# Shaping an antibody against an HCP-like protein

The starting design is an antibody Fv directed at an HCP-like protein from Rhizophagus irregularis, possibly just one domain of it. Every structure and binding outcome here is computed, not measured.

Target: MYTADLGHNKAQYNLALMYKDGEGVEKDYNKTFEFSKRSAEGKYYRGVLQLGICYYEGIGTSVNKQKGYELIQEAKILEKRRTK

Starting design: VH: DVQLQESGPSLVKPSQTLSLTCSVTGDSVSSGNWSWIRKFPGNRLEYMGYVAKNGGAYYNPSLKSRISITRDTSKNQYYLDLNSVTTEDTATYYCANRGGSYWGQGTLVTVSA VL: DIVLTQSPATLSVTPGNSVSLSCRASQSIQQPVHWYQQKSHESPRLLIKFADILMSGIPSRFSGSGSGTDFTLSINSVETEDFGMYFCQQTQDDNYTFGGGTKLEIK

In silico complex, binder last:
Amino acid sequence: MYTADLGHNKAQYNLALMYKDGEGVEKDYNKTFEFSKRSAEGKYYRGVLQLGICYYEGIGTSVNKQKGYELIQEAKILEKRRTK
Amino acid sequence: DVQLQESGPSLVKPSQTLSLTCSVTGDSVSSGNWSWIRKFPGNRLEYMGYVAKNGGAYYNPSLKSRISITRDTSKNQYYLDLNSVTTEDTATYYCANRGGSYWGQGTLVTVSA
Amino acid sequence: DIVLTQSPATLSVTPGNSVSLSCRASQSIQQPVHWYQQKSHESPRLLIKFADILMSGIPSRFSGSGSGTDFTLSINSVETEDFGMYFCQQTQDDNYTFGGGTKLEIK
């Protein structure tokens, strides 16, 4: 159950990267943001990180540095919880 | 793969305008935020400014009266114009995305009489 | 302006040894401090973002830490390809600034 949910959130993160880099698909920063957001809603730490970067750098969204920073910090906390 | 390439003059006379072009391949200028940075003799880096995805620009306050960063999305290029140059503007000029992941190779511009 | 002071200005090291490079901000900031390497005749290369996030493709011997005013780039077991200039950058506000750099050279 948690593994299936985590696998879904990891897959959404991987899709975000594919659209960011144009890996096997045409580049689409709006989809980068969309799939980063979906992955982050599931609290996958890499998805939360990528969403934070999207806001900080304006990838598929308007620049919002404060929200970006908060998400980047949340991702670091989530990563530490995963390993502890 | 994203690539950035600076082009423009290597020698500019004092009081003239320094104009540089950054050509972008592998990404769209209209969907990113794009910067100019320069490195002075002595290895000091200065962030000059950027043009944002929405078309707005940010300029370093020390340059604000002299600098313009613009883009042409149909050519997939963006530009630096630096007015009223002096010998103090001699530097290697880089274009880069704002996130810092992709840089051009840099172009040396000398300001000399 | 947020001023970044890097120290030392030059750091001589024998390959295989470990080093730490300092970047001190003139005021307390969150963690939007980024580290670049620049070798002779090359463009800057992004190593670390947001104080401690290692960029893809950067060797794991590089790491970063810090918050507030004190930020550190660490290189564990320096290799010959690591010699060159290292710059920190802050993006806390829109007036982005770079540190003055640390030259890492062979002892």

Residues are numbered sequentially along each chain, not by an antibody scheme.

The heavy chain meets target Lys27 and Tyr29 and hydrogen-bonds to the target backbone between Tyr56 and Thr61. The light chain lies across a helical surface, setting Phe50 and Ile53 against nonpolar side chains and forming salt bridges with target Glu57, Lys65 and Lys76. Each mutant is made from the working design, the best so far, and compared with it.

## CDR-H1, CDR-H2 and CDR-L2

Problem: What do heavy-chain S31R in CDR-H1 and K53H in CDR-H2 do together?

Solution: Predicted binding is essentially unchanged, and neither swap is kept. Arg31 rests against target Tyr29, as serine does. His53 retains lysine's hydrogen bond to the backbone of target Thr61 but not the one to Gly58. The backbone of light-chain Asp93 gains a bond to target Lys65, perhaps offsetting that loss.

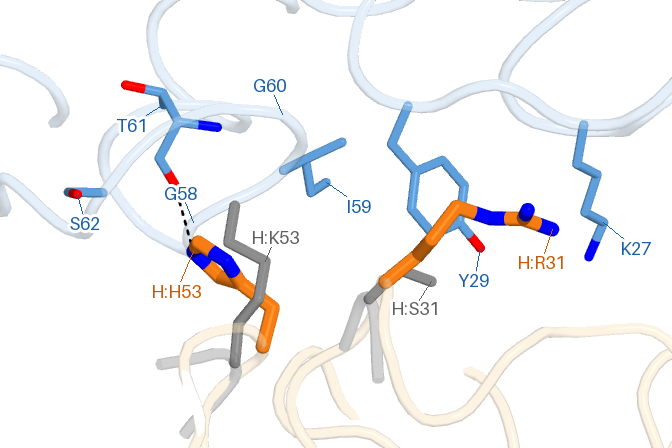
Heavy-chain S31R and K53H near target Tyr29, Gly58 and Thr61, with old side chains gray, new ones orange and target residues blue. Here and below, any dashes link polar atoms that lie close in one sampled model; the text counts only contacts that most of the models share.

Problem: How does heavy-chain N33D fare with light-chain I53D in CDR-L2?

Solution: The pair is predicted to diminish binding greatly, and the mutant cannot be placed reliably on the target. In the working design, Asn33 bonds to the backbone of target Glu57, while Ile53 lies against target Leu49 and Lys76. One aspartate may be repelled by the glutamate and the other may suit the leucine poorly, but their effects cannot be separated.

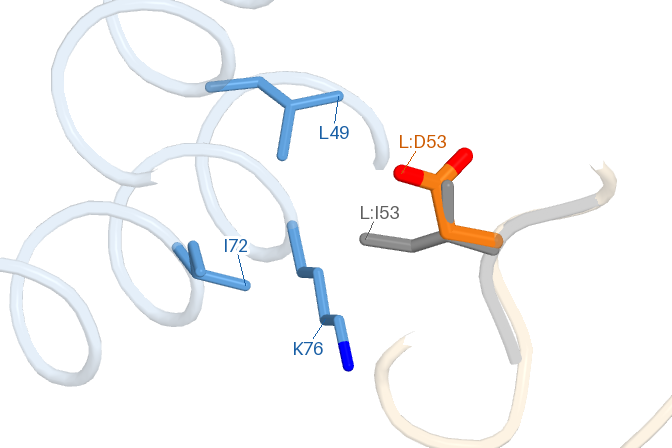
Light-chain I53D, laid onto the earlier design's pose, with target Leu49, Ile72 and Lys76.

Problem: What about light-chain F50Y in CDR-L2 with D93L in CDR-L3?

Solution: This mutant badly underperforms in silico, with no dependable binding position. Phe50 normally nestles against target Tyr56 and Ile72 and bonds through its backbone to target Lys76, whereas Asp93 only grazes target Lys65. Phe50's larger role makes its swap the likelier cause, though this pair cannot prove it.

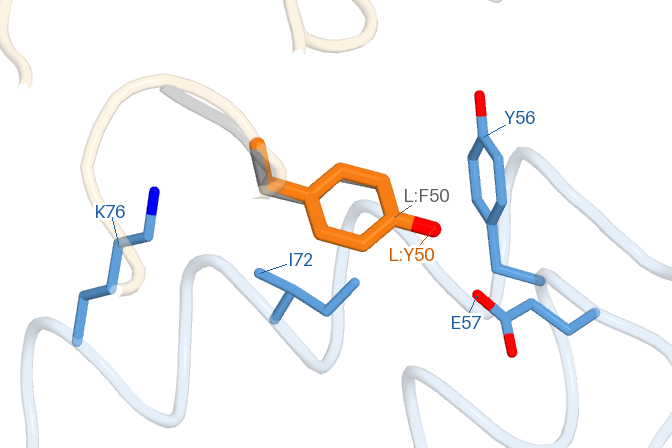
Light-chain F50Y, laid onto the earlier design's pose, with target Tyr56, Glu57, Ile72 and Lys76.

Problem: What does light-chain I53N do alone?

Solution: It is predicted to diminish binding severely, leaving the complex uncertain. Asparagine is about isoleucine's size but polar, so it probably cannot replace the greasy contact with target Leu49 and the hydrocarbon stem of Lys76. Aspartate may have had the same difficulty.

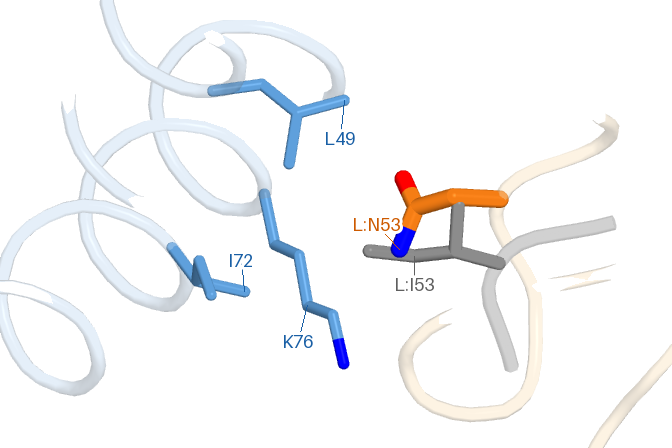
Light-chain I53N with target Leu49, Ile72 and Lys76.

## The light chain along the target's helices

Problem: How does light-chain P32F in CDR-L1 compare?

Solution: It underperforms in silico and yields no trustworthy placement. Proline only brushes target Tyr56. A large ring may not fit there, or the loop may change shape.

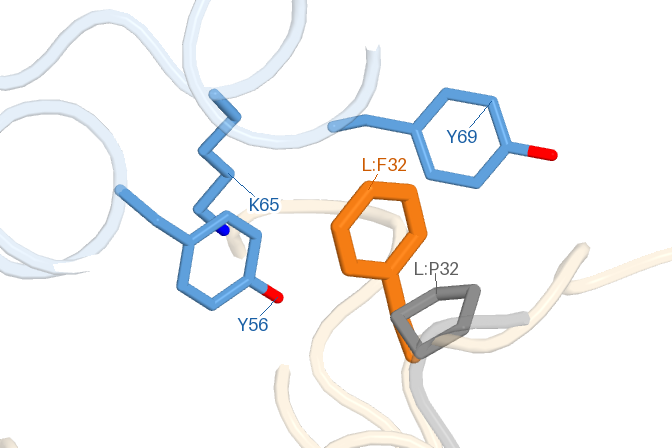
Light-chain P32F with target Tyr56, Lys65 and Tyr69.

Problem: What follows from light-chain Q92L in CDR-L3?

Solution: The swap is predicted to boost binding and joins the working design. Leucine, like glutamine, has only slight contact with target Tyr56 and Lys65. However, the backbone of neighbouring Asp93 now bonds to target Lys65, so leucine may help by settling the loop.

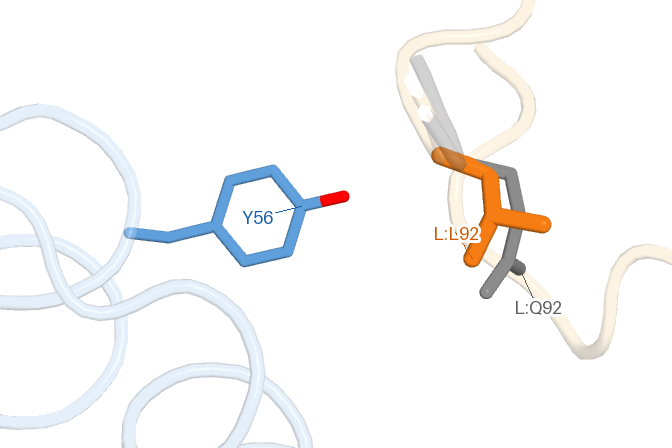
Light-chain Q92L beside target Tyr56.

Problem: And light-chain L92D at the same position?

Solution: This mutant underperforms in silico by a wide margin, with no reliable docking. Aspartate might seem a partner for target Lys65, but Asp93 and Asp94 follow it directly. Adding another negative charge could distort the loop.

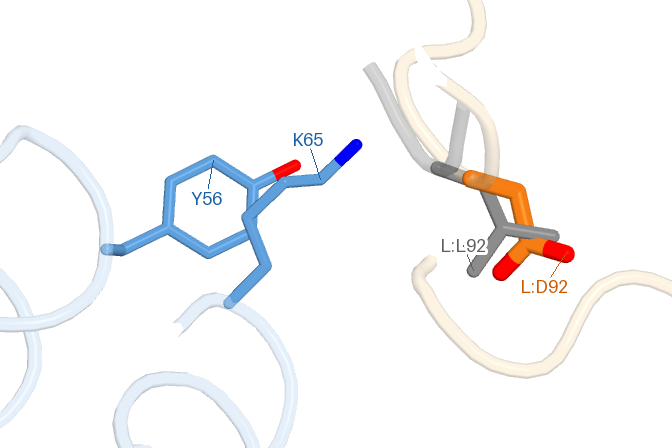
Light-chain L92D with target Tyr56 and Lys65.

Problem: What is the effect of light-chain K49F, in the framework just before CDR-L2?

Solution: A steep drop in binding is predicted, and the mutant's position becomes unclear. Lys49 forms a salt bridge with target Glu57. Phenylalanine cannot, and probably leaves that charge unpaired beside a bulky ring.

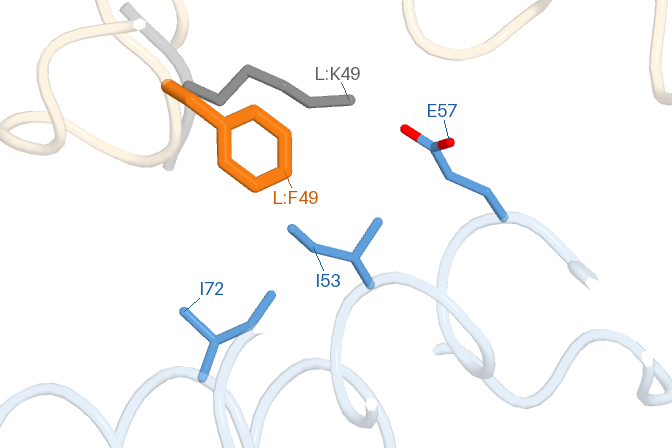
Light-chain K49F with target Ile53, Glu57 and Ile72.

Problem: How do heavy-chain N33K and light-chain L92A fare together?

Solution: They are predicted to diminish binding. Lys33 gives up asparagine's bond to the backbone of target Glu57 and finds no stable partner. Ala92 gains a backbone bond to target Lys65, and light-chain Gln31 and Asp52 settle against target Tyr69 and Lys76, respectively. But light-chain Asp93 and Asp94 lose their links to target Lys65, and heavy-chain Lys53 its bond to target Thr61. The losses apparently outweigh the gains, though neither swap can be singled out.

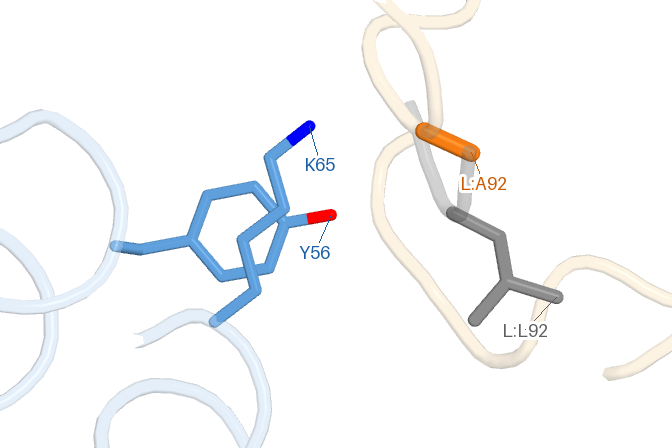
Light-chain L92A with target Tyr56 and Lys65.

Problem: What does light-chain F50Y do on its own?

Solution: It is predicted to diminish binding sharply, with no credible complex. Tyrosine adds only a hydroxyl, which suggests that the space by target Tyr56 and Ile72 is too snug or too nonpolar for it. This swap could account for the earlier result with D93L.

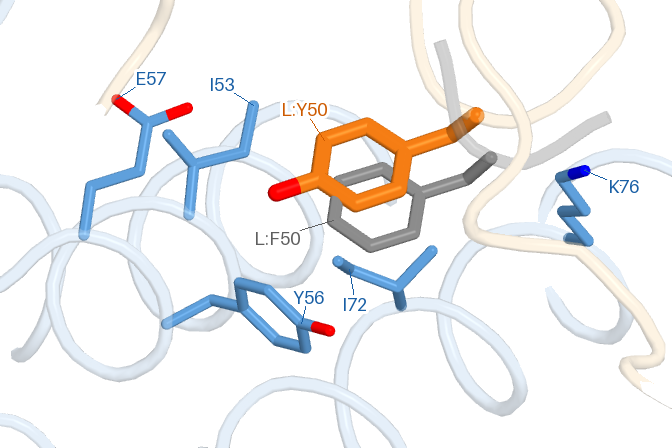
Light-chain F50Y with target Ile53, Tyr56, Glu57, Ile72 and Lys76.

Problem: How does light-chain Q30K in CDR-L1 perform?

Solution: The mutant outperforms the working design in silico and replaces it. Both glutamine and lysine lie against target Tyr69, so the contacts do not explain the gain. Lysine's long stem and positive charge may suit an aromatic ring better.

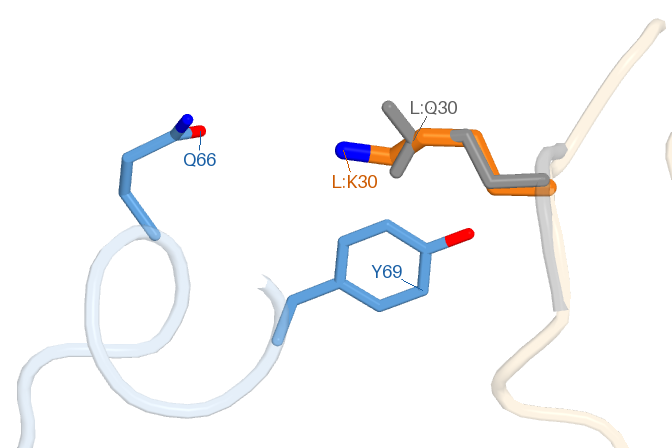
Light-chain Q30K with target Gln66 and Tyr69.

## CDR-H1 and its partners across the interface

Problem: What comes of heavy-chain D27Y in CDR-H1 with light-chain Y96P in CDR-L3?

Solution: The pair underperforms heavily in silico. Tyr27 still leans on target Tyr29 but loses aspartate's hydrogen bond to it and the contact with target Lys27. Pro96 loses tyrosine's faint contact with target Lys65. Heavy-chain Arg98 gains a bond to the backbone of target Tyr56, but heavy-chain Ser31 leaves target Tyr29 and Lys53 releases target Thr61. Either swap could be unsettling the heavy chain's grip.

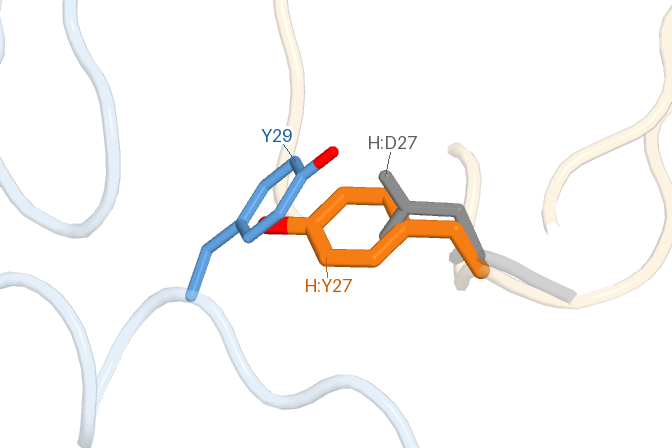
Heavy-chain D27Y beside target Tyr29, with the old binder laid onto the new pose.

Problem: What happens with heavy-chain N33V and K53M?

Solution: Together they are predicted to diminish binding greatly. Asn33 and Lys53 hydrogen-bond to the backbone of target Glu57, Gly58 and Thr61, whereas valine and methionine merely skim those residues. Heavy-chain Ser31 also loses target Tyr29. Exposed backbone favors polar partners, and these swaps seem to remove them without adding useful nonpolar contact.

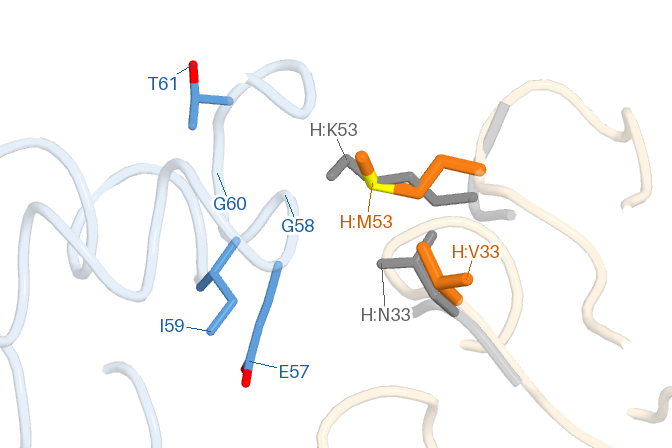
Heavy-chain N33V and K53M with the target stretch from Glu57 to Thr61.

Problem: How does light-chain F50Y fare alongside light-chain L92Q?

Solution: The mutant underperforms drastically in silico and cannot be positioned with confidence. It again puts a hydroxyl by target Tyr56 and Ile72, and it also undoes the helpful leucine near target Lys65. F50Y alone was enough for a loss of this order.

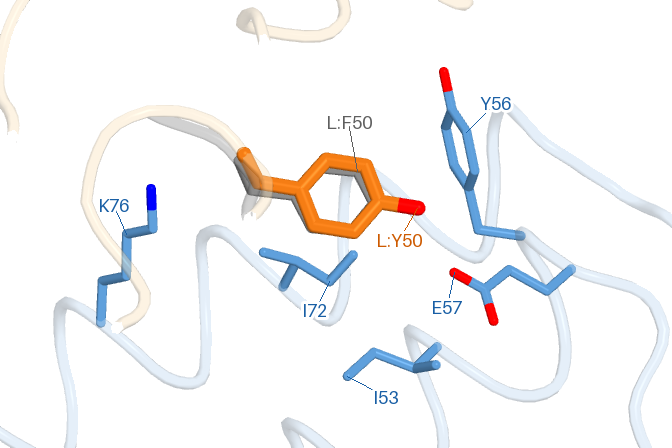
Light-chain F50Y, laid onto the earlier design's pose, with target Ile53, Tyr56, Glu57, Ile72 and Lys76.

Problem: What do heavy-chain G32I and N33Y do side by side in CDR-H1?

Solution: They are predicted to boost binding greatly, and both enter the working design. Ile32 reaches target Tyr29, where glycine has no lasting contact. Tyr33 trades asparagine's bond to the backbone of target Glu57 for contact with target Val63. Covering more nonpolar surface plausibly explains the gain, though this mutant cannot divide the credit.

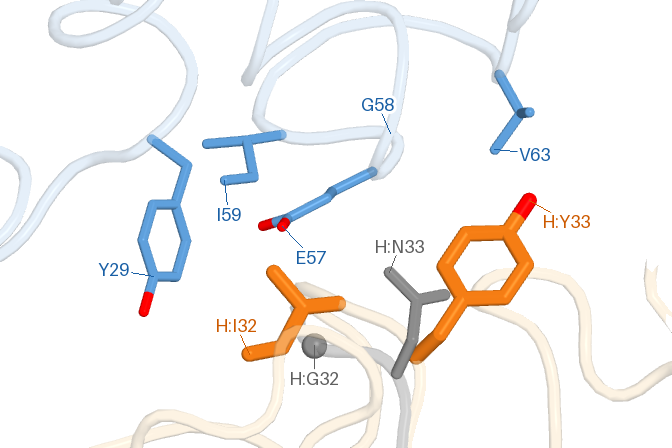
Heavy-chain G32I and N33Y with target Tyr29, Glu57, Gly58, Ile59 and Val63.

Problem: What about light-chain P32A in CDR-L1 with T91V in CDR-L3?

Solution: This mutant outperforms the working design in silico, so both swaps are kept. Ala32, like proline, only grazes target Tyr56 and Tyr69. Val91 keeps threonine's backbone bond to target Tyr56 but drops the one to Lys65, and heavy-chain Arg98 loses its bond to the backbone of target Glu57. These contacts do not account for the improvement, which may reflect a subtler fit of the loops.

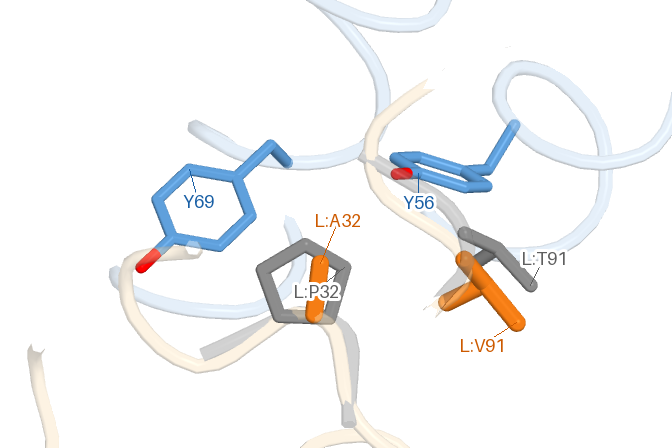
Light-chain P32A and T91V with target Tyr56 and Tyr69.

Problem: What does heavy-chain I32G, a return to glycine, do?

Solution: Predicted binding stays about level, and the working design keeps Ile32. Glycine gives up the contact with target Tyr29 at little apparent cost, suggesting that Tyr33 supplied most of that pair's earlier gain.

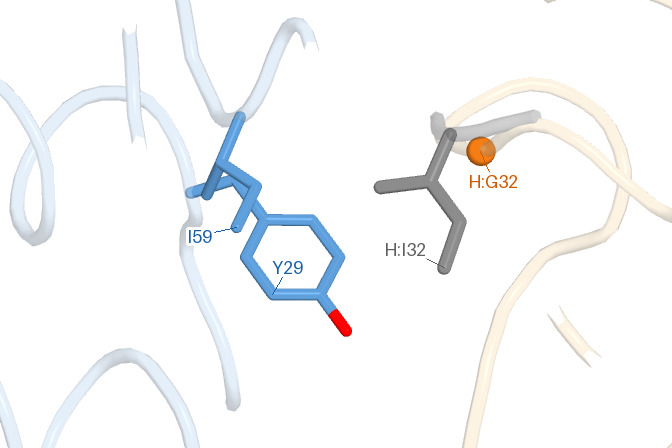
Heavy-chain I32G with target Tyr29 and Ile59.

## The whole interface

The best design carries heavy-chain G32I and N33Y and light-chain Q30K, P32A, T91V and Q92L. It far outperforms the starting design in silico, and its interface is modelled with confidence.

Final design: VH: DVQLQESGPSLVKPSQTLSLTCSVTGDSVSSIYWSWIRKFPGNRLEYMGYVAKNGGAYYNPSLKSRISITRDTSKNQYYLDLNSVTTEDTATYYCANRGGSYWGQGTLVTVSA VL: DIVLTQSPATLSVTPGNSVSLSCRASQSIKQAVHWYQQKSHESPRLLIKFADILMSGIPSRFSGSGSGTDFTLSINSVETEDFGMYFCQQVLDDNYTFGGGTKLEIK

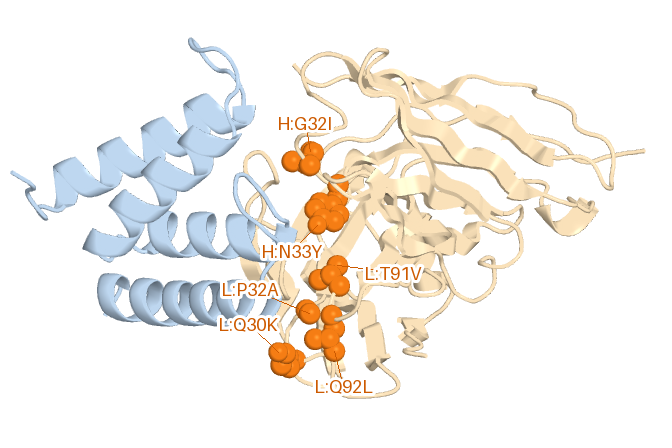
The final complex, with the target pale blue, the binder pale orange and side chains that differ from the start as orange spheres.

What does this target want from a binder? The predictions favor a light-chain core of Phe50 against target Tyr56 and Ile72, nonpolar Ile53 against target Leu49 and Lys76, and positively charged Lys49 opposite target Glu57. Around it, they favor light-chain Lys30 on target Tyr69, leucine at 92, and Ala32 together with Val91. Light-chain Asp52 and Asp94 pair with target Lys76 and Lys65, and Gln31 bonds to target Gln73 and Lys76, though none of these binder residues was swapped.

On the heavy chain, the predictions favor a tyrosine at 33 that reaches target Val63, while position 32 accepts isoleucine or glycine. They also lean toward keeping Asp27 by target Lys27 and Tyr29, and a hydrogen-bond donor at 53 for the target's loop backbone, although that evidence comes only from paired swaps.

They argue against a hydroxyl on the ring at light-chain 50, a polar residue at light-chain 53, a bulky ring at light-chain 32 or 49, and a negative charge at light-chain 92.